# Mutating a nanobody against a HicA family toxin

The target was a HicA family toxin from a type II toxin-antitoxin system of *Brachyspira intermedia*: MSKLILKDAKTIEKLLLLLELVQQRQKGSHAFYKHEDGRCTVITFHSSKVISRPLIRKILNEINLYVEEYNNLIEKL

The starting binder was a 114-residue nanobody (VHH): QVQLVESGGGLVQAEGSLRLSCLVSGDTSDAVFYGWYRQAPGKQREFVARIEAFDNPNYADSVRGRFTISKDNSKKTLYLQMGSLQPEDTAVYYCRLKTFGSYWGQGTQVTVSS

Co-folded model of the target and the binder:
């Protein structure tokens, strides 16, 4: 069972773009991403800090991505 | 090199069913997802369904509940089971493998008559 790898918002954005979620709009530090299949999520950009584990888990749930799948992809980015 | 070859298209009456196949050959170690797309006459190509590496499927709203994407890794084949077909589903259907780039098949014609 794989532990969730933590990454900053820029790296999470690269993952969303790889999965072809497209930025819809940005309101302040909040950027909204949506896929044609209806999945959507939000990234909040704060300096270079890693995104907390609960927030990354929430993003994965919203985009229907398993932790092991996420870990495999994120390490290549 | 990766090659994708679709098959299983044809003419079917409304409310009918078809199963499309996509034979995948070559090195797929960098696969991110597999998908089906379609292009109707005079329209842009649109997303239909995709299946990610751990077999989690996602669908366009217009086909959810009627189409099922699946993959058989032993046969290196991606499938699209299409049920409750309507004339609006008439299109050329394309198989796609997304890596850090993309590979596309040549397409297979599906025609749904009323």
């Amino acid at each position: 069972m794989s532990k969730l790898i933590l990454k900053d918002a820029k790296t999470i954005e690269k993952l969303l773009l790889l999965l072809e979620l497209v930025q819809q709009r940005q309101k302040g530090s909040h950027a909204f991403y949506k896929h044609e299949d209806g999945r959507c999520t939000v990234i909040t950009f704060h300096s270079s800090k890693v995104i907390s584990r609960p927030l990354i888990r929430k993003i994965l749930n919203e985009i229907n991505l398993y932790v092991e799948e996420y870990n495999n992809l994120i390490e290549k980015l | 090199q990766v090659q994708l070859v679709e098959s299983g298209g044809g003419l079917v009456q409304a409310e009918g069913s078809l199963r499309l196949s996509c034979l995948v050959s070559g090195d797929t170690s960098d696969a991110v997802f597999y998908g089906w797309y379609r292009q109707a006459p005079g329209k842009q190509r649109e997303f239909v369904a995709r299946i990610e590496a751990f077999d989690n499927p996602n669908y366009a709203d217009s086909v959810r509940g009627r189409f099922t994407i699946s993959k058989d890794n032993s046969k290196k084949t991606l499938y699209l089971q299409m049920g409750s077909l309507q004339p609006e589903d008439t299109a050329v259907y394309y198989c796609r493998l997304k890596t850090f780039g993309s590979y596309w098949g040549q397409g297979t014609q599906v025609t749904v008559s009323s």

The site on the toxin combined helical residues (Leu18, Leu19, Glu68, Glu69, Leu73, Lys76), the strand residues His35 and Arg39, and loop residues including Glu20, Glu36, Asp37, Asn64 and Tyr66. The nanobody's CDR1 and CDR3 met the region around Leu18 and Glu20, its CDR2 reached from His35 and Arg39 to Glu69, and its framework Phe47 lay against His35, Glu36 and Asp37. Numbering is sequential along each chain, with no antibody scheme applied.

All structures and effects on binding described here were computed, not measured. Each design was made from, and compared with, the best one so far, called the reference.

## 1. R50Q

R50Q, in CDR2, increased predicted affinity. Arg50 had packed against the toxin's His35 and hydrogen-bonded to it and to the Leu19 backbone, but it also held a positive charge near the toxin's Arg39. Gln50 kept only the hydrogen bond to His35, and relief of that repulsion probably outweighed the lost contacts. Elsewhere, the binder's Phe33 gained packing on Leu19 and its Asn56 added a hydrogen bond to Asn64. This became the reference.

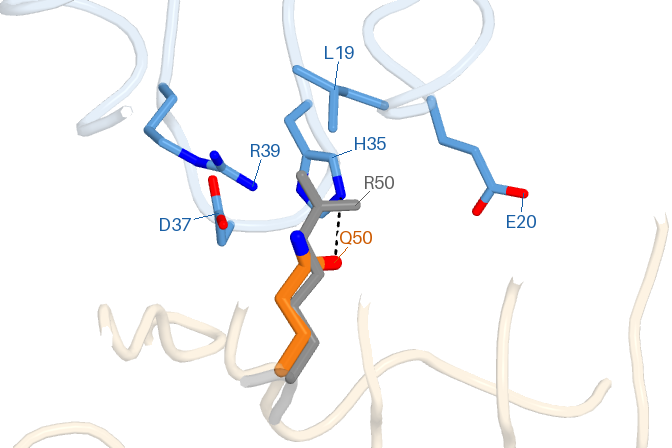
R50Q near the toxin's Leu19, His35 and Arg39, with the old side chain in gray, the new one in orange and target residues in blue. Dashes in these pictures mark polar contacts in a single prediction; the text follows the consensus of the predictions, so the two can differ.

## 2. F33L + A53P + F54L

Combining F33L in CDR1 with A53P + F54L in CDR2 gave a predicted gain. Leu33 kept Phe33's packing on the toxin's Leu19 but not on Glu20, which instead hydrogen-bonded to the binder's Tyr37. Pro53, having no backbone NH, exchanged alanine's hydrogen bond to the toxin's Glu69 for packing. Leu54 touched Tyr66, Glu68 and Glu69 as phenylalanine had, while the binder's Glu52 lost its salt bridge to Arg39. All three mutations were carried forward, though this design could not separate their contributions.

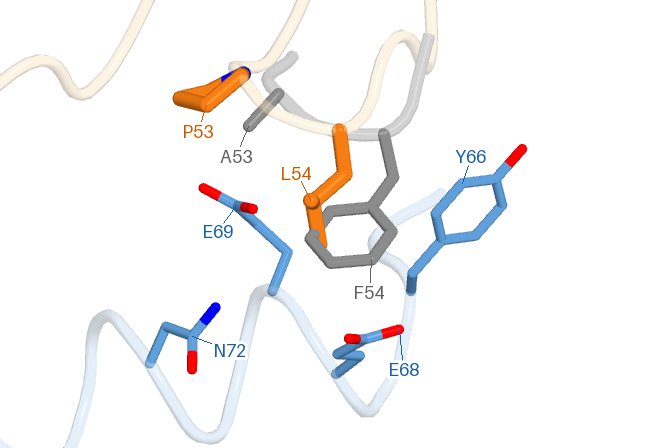
F54L + A53P beside the toxin's Tyr66, Glu68 and Glu69.

## 3. L54F

Restoring phenylalanine with L54F sharply reduced predicted binding. Leu54 had rested on the toxin's Tyr66, Glu68 and Glu69, whereas the mutant could not be placed reliably. Phenylalanine had occupied this spot in the starting complex, so the ring was evidently not excluded outright. It may have been harder to accommodate alongside the binder's new Pro53 and Leu33.

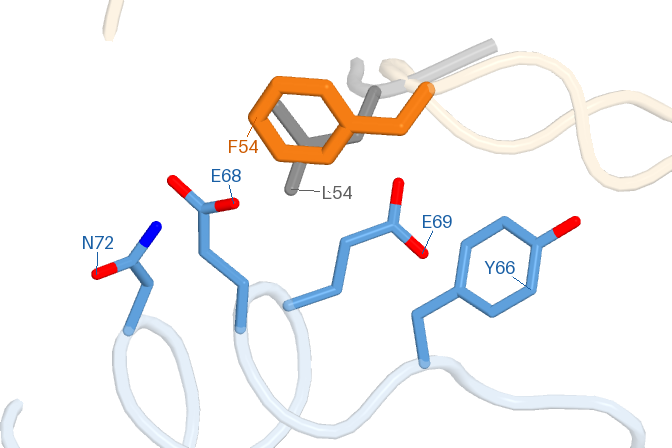
L54F with the toxin's Tyr66, Glu68, Glu69 and Asn72.

## 4. Q50R + L54F + N56R

The CDR2 combination Q50R + L54F + N56R came out far behind in the prediction, without a dependable binding mode. It reversed the first mutation, repeated the previous one, and replaced Asn56, which had hydrogen-bonded to the toxin's Asn64 and packed on Tyr66. Added arginines might well be unwelcome near the toxin's Arg39, but L54F alone had already produced a large predicted loss, so their share was unknown.

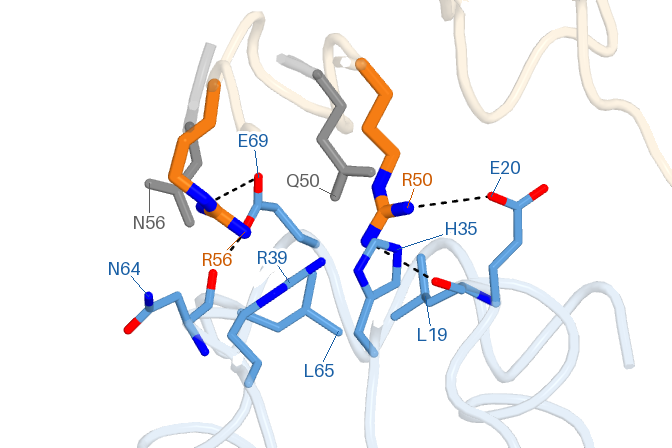
N56R + Q50R among the toxin's His35, Arg39, Asn64 and Glu69.

## 5. V32S + L54I + N58T

With V32S + L54I + N58T, predicted affinity fell steeply. In the reference, Val32 of CDR1 packed on the toxin's Leu18 and Leu73, a greasy surface that serine would be expected to cover poorly. In CDR2, isoleucine moved the branch point of residue 54 closer to the backbone, and threonine removed the amide of Asn58, which had hydrogen-bonded to the toxin's Asn64. No credible complex emerged, and no single mutation could be blamed.

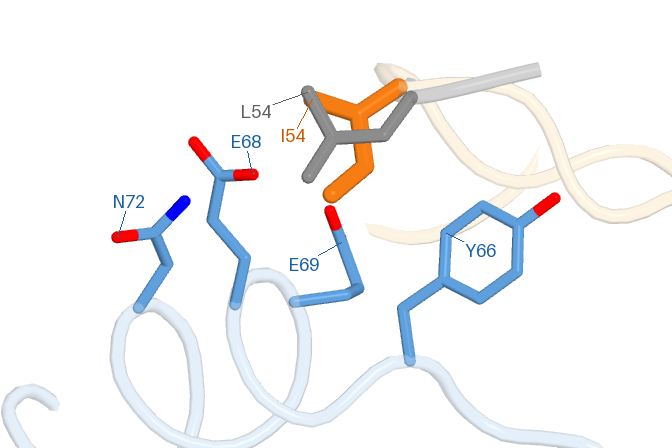
L54I, laid onto the reference's pose, beside the toxin's Tyr66, Glu68 and Glu69.

## 6. L54H

L54H produced a large predicted loss and left the nanobody's placement uncertain. Histidine might seem a reasonable partner for the toxin's Glu68 and Glu69, but leucine's contacts with them and with Tyr66 had been packing contacts. A flat, polar ring was presumably a poor substitute for a compact aliphatic side chain.

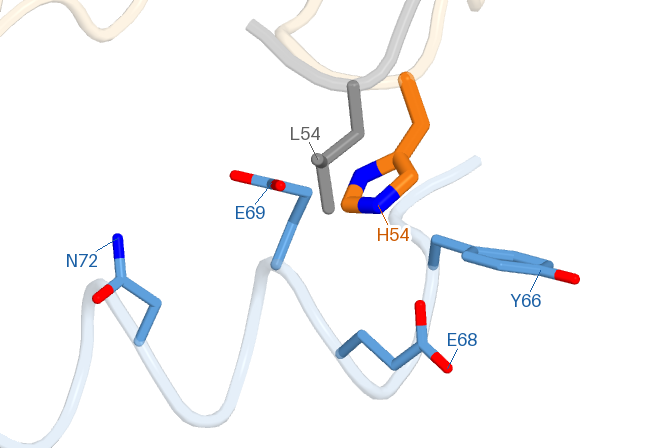
L54H facing the toxin's Tyr66, Glu68 and Glu69.

## 7. N58L

N58L was expected to hurt binding badly. Asn58 had packed on the toxin's Arg39 and hydrogen-bonded to Asn64. Leucine is similar in shape, but its side chain cannot hydrogen-bond. The mutant had no well-defined pose, which suggested that the amide mattered in this polar corner.

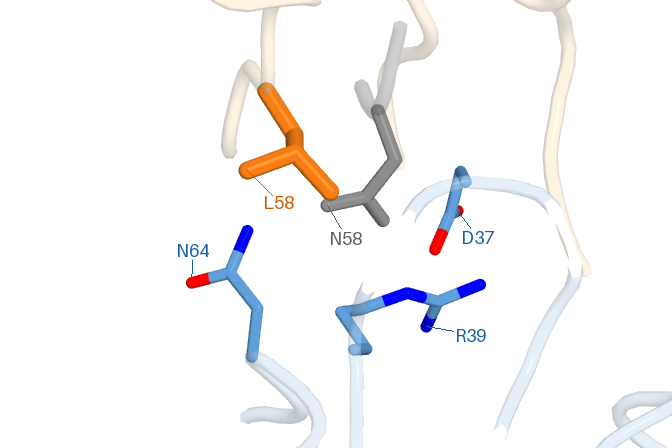
N58L near the toxin's Asp37, Arg39 and Asn64.

## 8. N56S

Predicted binding was greatly reduced by N56S, and the complex was no longer modelled convincingly. Asn56 had hydrogen-bonded to both the backbone and the side chain of the toxin's Asn64 while lying against Tyr66. Serine is also polar, but its short hydroxyl side chain probably could not span the same partners.

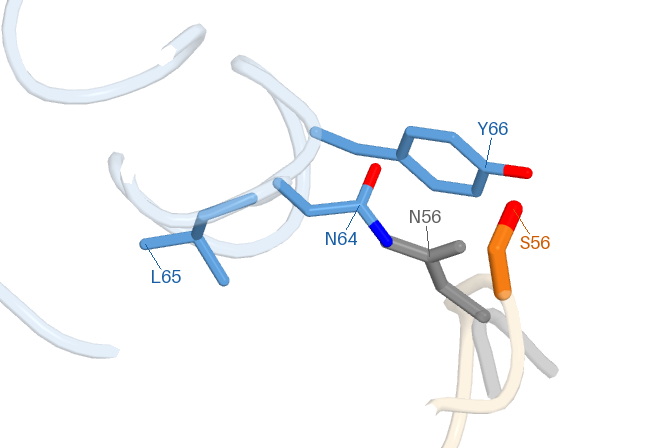
N56S, laid onto the reference's pose, next to the toxin's Asn64, Leu65 and Tyr66.

## 9. L33F

L33F, a return to the starting residue in CDR1, came out ahead in the prediction. Leu33 had packed only on the toxin's Leu19, whereas the ring covered Glu20 as well. That broader contact apparently more than paid for losing the hydrogen bond from the binder's Tyr37 to Glu20. The result also implied that the predicted gain in design 2 had come from its CDR2 changes. This became the reference, carrying R50Q + A53P + F54L.

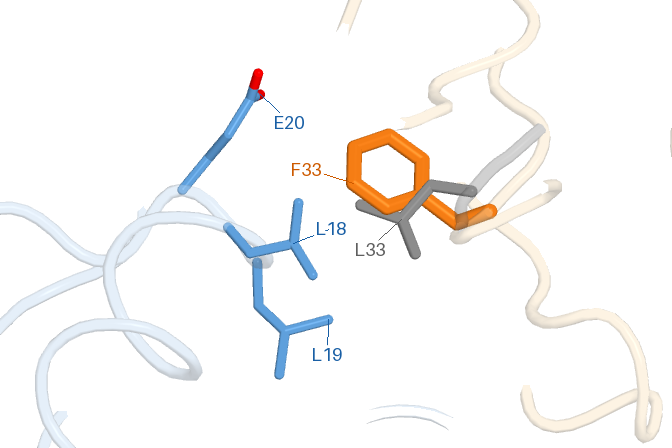
L33F against the toxin's Leu18, Leu19 and Glu20.

## 10. P53A

Reverting the CDR2 proline with P53A decreased predicted affinity. Ala53 regained the backbone hydrogen bond to the toxin's Glu69 in place of proline's packing, and the binder's Glu52 recovered its salt bridge to Arg39. However, the binder's Phe47 lost a backbone hydrogen bond to Glu36. The contacts alone did not explain the outcome, though proline may have held the loop in a useful shape.

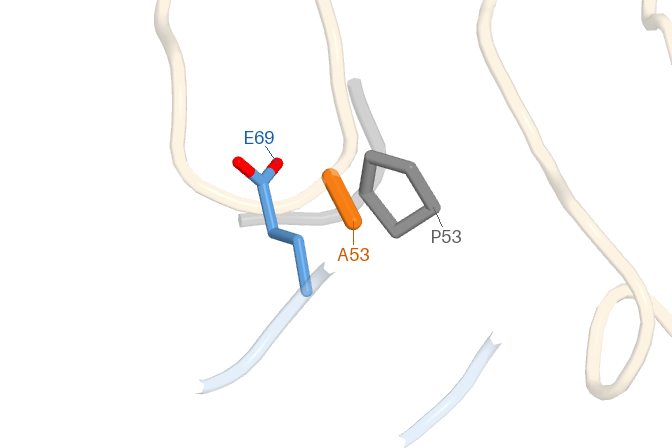
P53A beside the toxin's Glu69.

## 11. L54F

L54F, now tested with Phe33 present, gave a predicted loss, milder than in design 3. Phe54 packed on the toxin's Tyr66, Glu68 and Glu69 as leucine had, and added a backbone hydrogen bond to Glu69. The salt bridge from the binder's Glu52 to Arg39 also returned. These extra contacts did not account for the result, but leucine had now been preferred in both backgrounds.

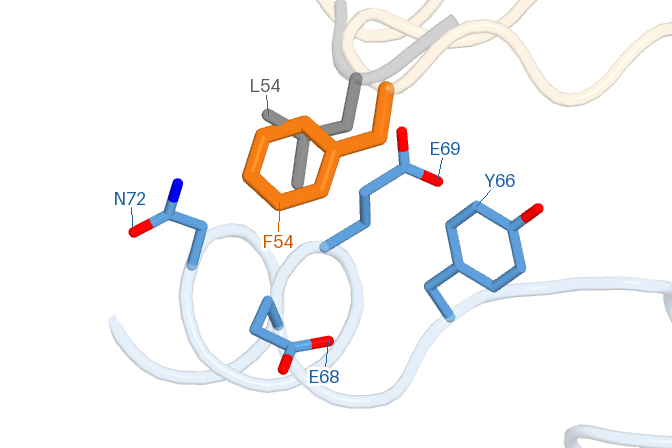
L54F alongside the toxin's Tyr66, Glu68, Glu69 and Asn72.

## 12. F33I

F33I lowered predicted affinity severely, leaving no trustworthy pose. Phe33 had spanned the toxin's Leu19 and Glu20. Leucine had been a workable, if less favorable, alternative, so losing the ring was unlikely to be the whole explanation. Isoleucine's branching next to the backbone may have fitted poorly.

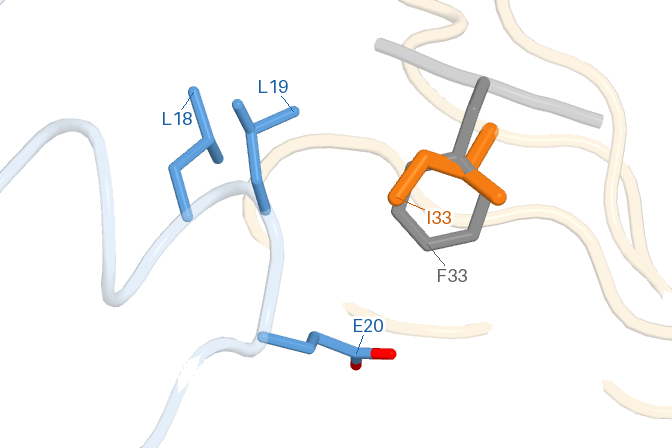
F33I near the toxin's Leu18, Leu19 and Glu20.

## 13. F33I + N56L + N58Q

F33I + N56L + N58Q fell well behind the reference in the prediction and could not be positioned with any certainty. Both asparagines had hydrogen-bonded to the toxin's Asn64. Leucine removed the amide at binder position 56, and glutamine pushed the one at 58 farther out. Since F33I was enough for a large predicted loss, little could be concluded about either CDR2 change.

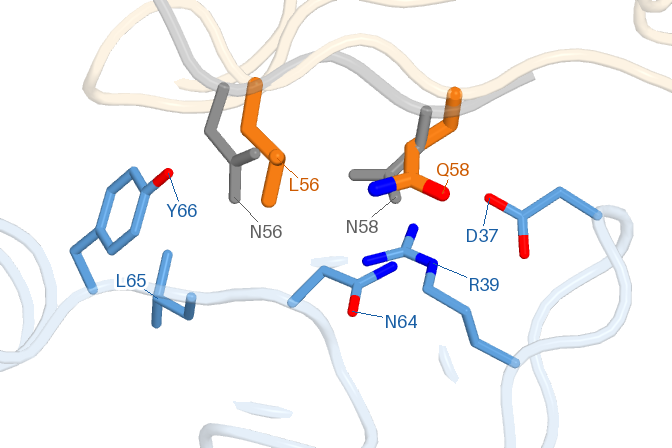
N56L + N58Q around the toxin's Arg39, Asn64 and Tyr66.

## 14. R96D

The CDR3 charge reversal R96D brought a heavy predicted loss. Arg96 had formed a salt bridge with the toxin's Glu20. Aspartate could not make that bridge and would instead bring a like charge toward the glutamate, a plausible reason why no stable placement was found.

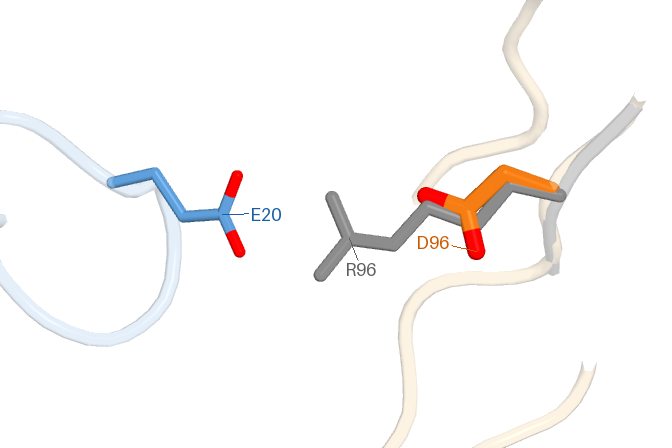
R96D, laid onto the reference's pose, opposite the toxin's Glu20.

## 15. S29F

Predicted affinity dropped markedly with S29F in CDR1. Ser29 had only grazed the toxin's Lys76, and the mutant gave no reliable complex. So slight a contact did not explain the size of the effect. The bulky ring may have crowded the edge of the interface or altered the loop.

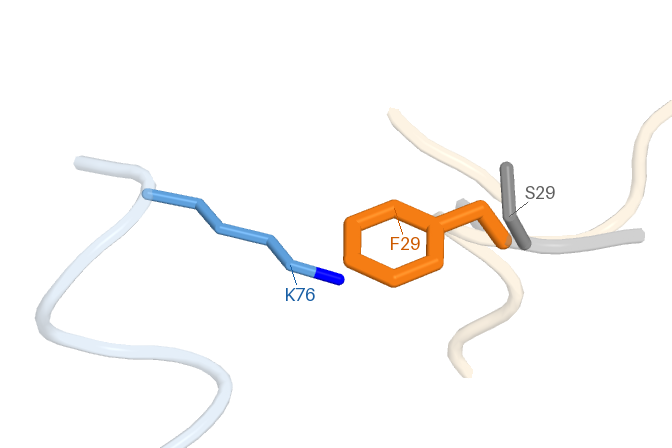
S29F close to the toxin's Lys76.

## 16. F33Q + L54G + P57K

Together, F33Q + L54G + P57K strongly reduced predicted binding and left the pose unresolved. Glutamine replaced the ring over the toxin's Leu19 and Glu20, and glycine removed the side chain resting on Tyr66, Glu68 and Glu69. Lysine displaced the binder's Pro57, whose backbone had hydrogen-bonded to the toxin's Asn64. Lost packing and a looser CDR2 were both plausible causes, but they could not be separated.

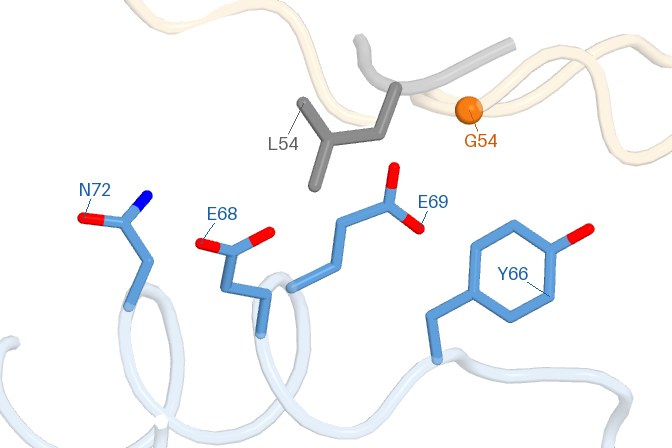
L54G with the toxin's Tyr66, Glu68 and Glu69.

## 17. E52L

E52L, in CDR2, greatly increased predicted affinity. Glu52 had packed against the toxin's Glu69, acid beside acid, and had no salt bridge to Arg39 in the reference. Leu52 kept the packing without the charge, which probably suited this acidic surface better. Around it, the binder's Asn56 gained packing and a hydrogen bond with Glu69, while Pro53 lost its contact there. The binder's Gln50 also switched its hydrogen bond from His35 to Arg39. The mutation was kept.

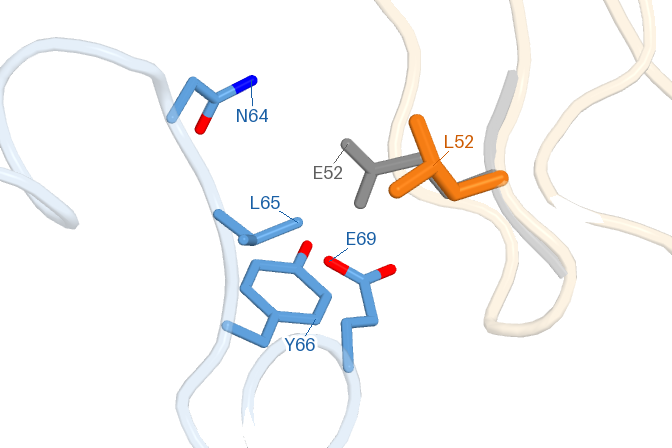
E52L among the toxin's Asn64, Leu65, Tyr66 and Glu69.

## The final design

Design 17 was the best overall, with a confidently modelled interface and predicted binding far above that of the start. It carried R50Q + E52L + A53P + F54L, all in CDR2.

Its sequence was: QVQLVESGGGLVQAEGSLRLSCLVSGDTSDAVFYGWYRQAPGKQREFVAQILPLDNPNYADSVRGRFTISKDNSKKTLYLQMGSLQPEDTAVYYCRLKTFGSYWGQGTQVTVSS

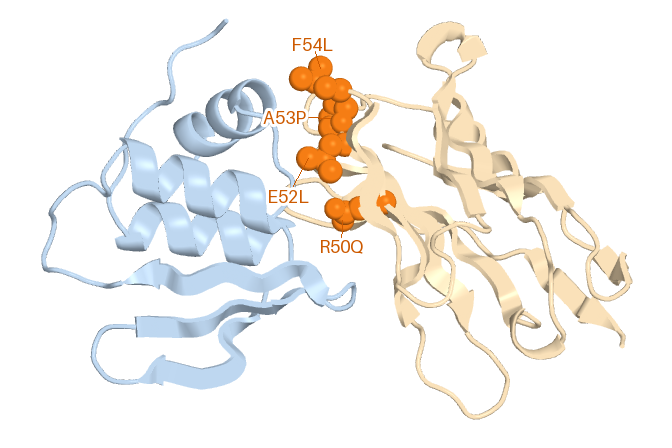
The final complex, with the target in pale blue, the binder in pale orange and side chains that differ from the start as orange spheres.

## What this target wants from a binder

The predictions favored uncharged side chains in CDR2. Binder position 50 did better with glutamine than arginine near the toxin's Arg39. Leucines at 52 and 54 suited the surface around the toxin's Glu68 and Glu69, with proline between them, perhaps for loop shape. Asparagines were preferred at binder positions 56 and 58, where their amides hydrogen-bonded to the toxin's Asn64.

Beyond CDR2, the predictions favored phenylalanine at binder position 33, over the toxin's Leu19 and Glu20, and arginine at 96 to pair with Glu20. The binder's Val32 and Phe100 covered the toxin's Leu18, and its Phe47 lay on His35, Glu36 and Asp37, although none of these was mutated alone.

The predictions argued against like charges facing the toxin's Arg39, Glu69 or Glu20. On the binder, they also disfavored rings at 54, isoleucine at 33, a bulky aromatic at 29, and loss of the amide at 56 or 58. Extra hydrogen bonds and salt bridges did not by themselves ensure a predicted gain.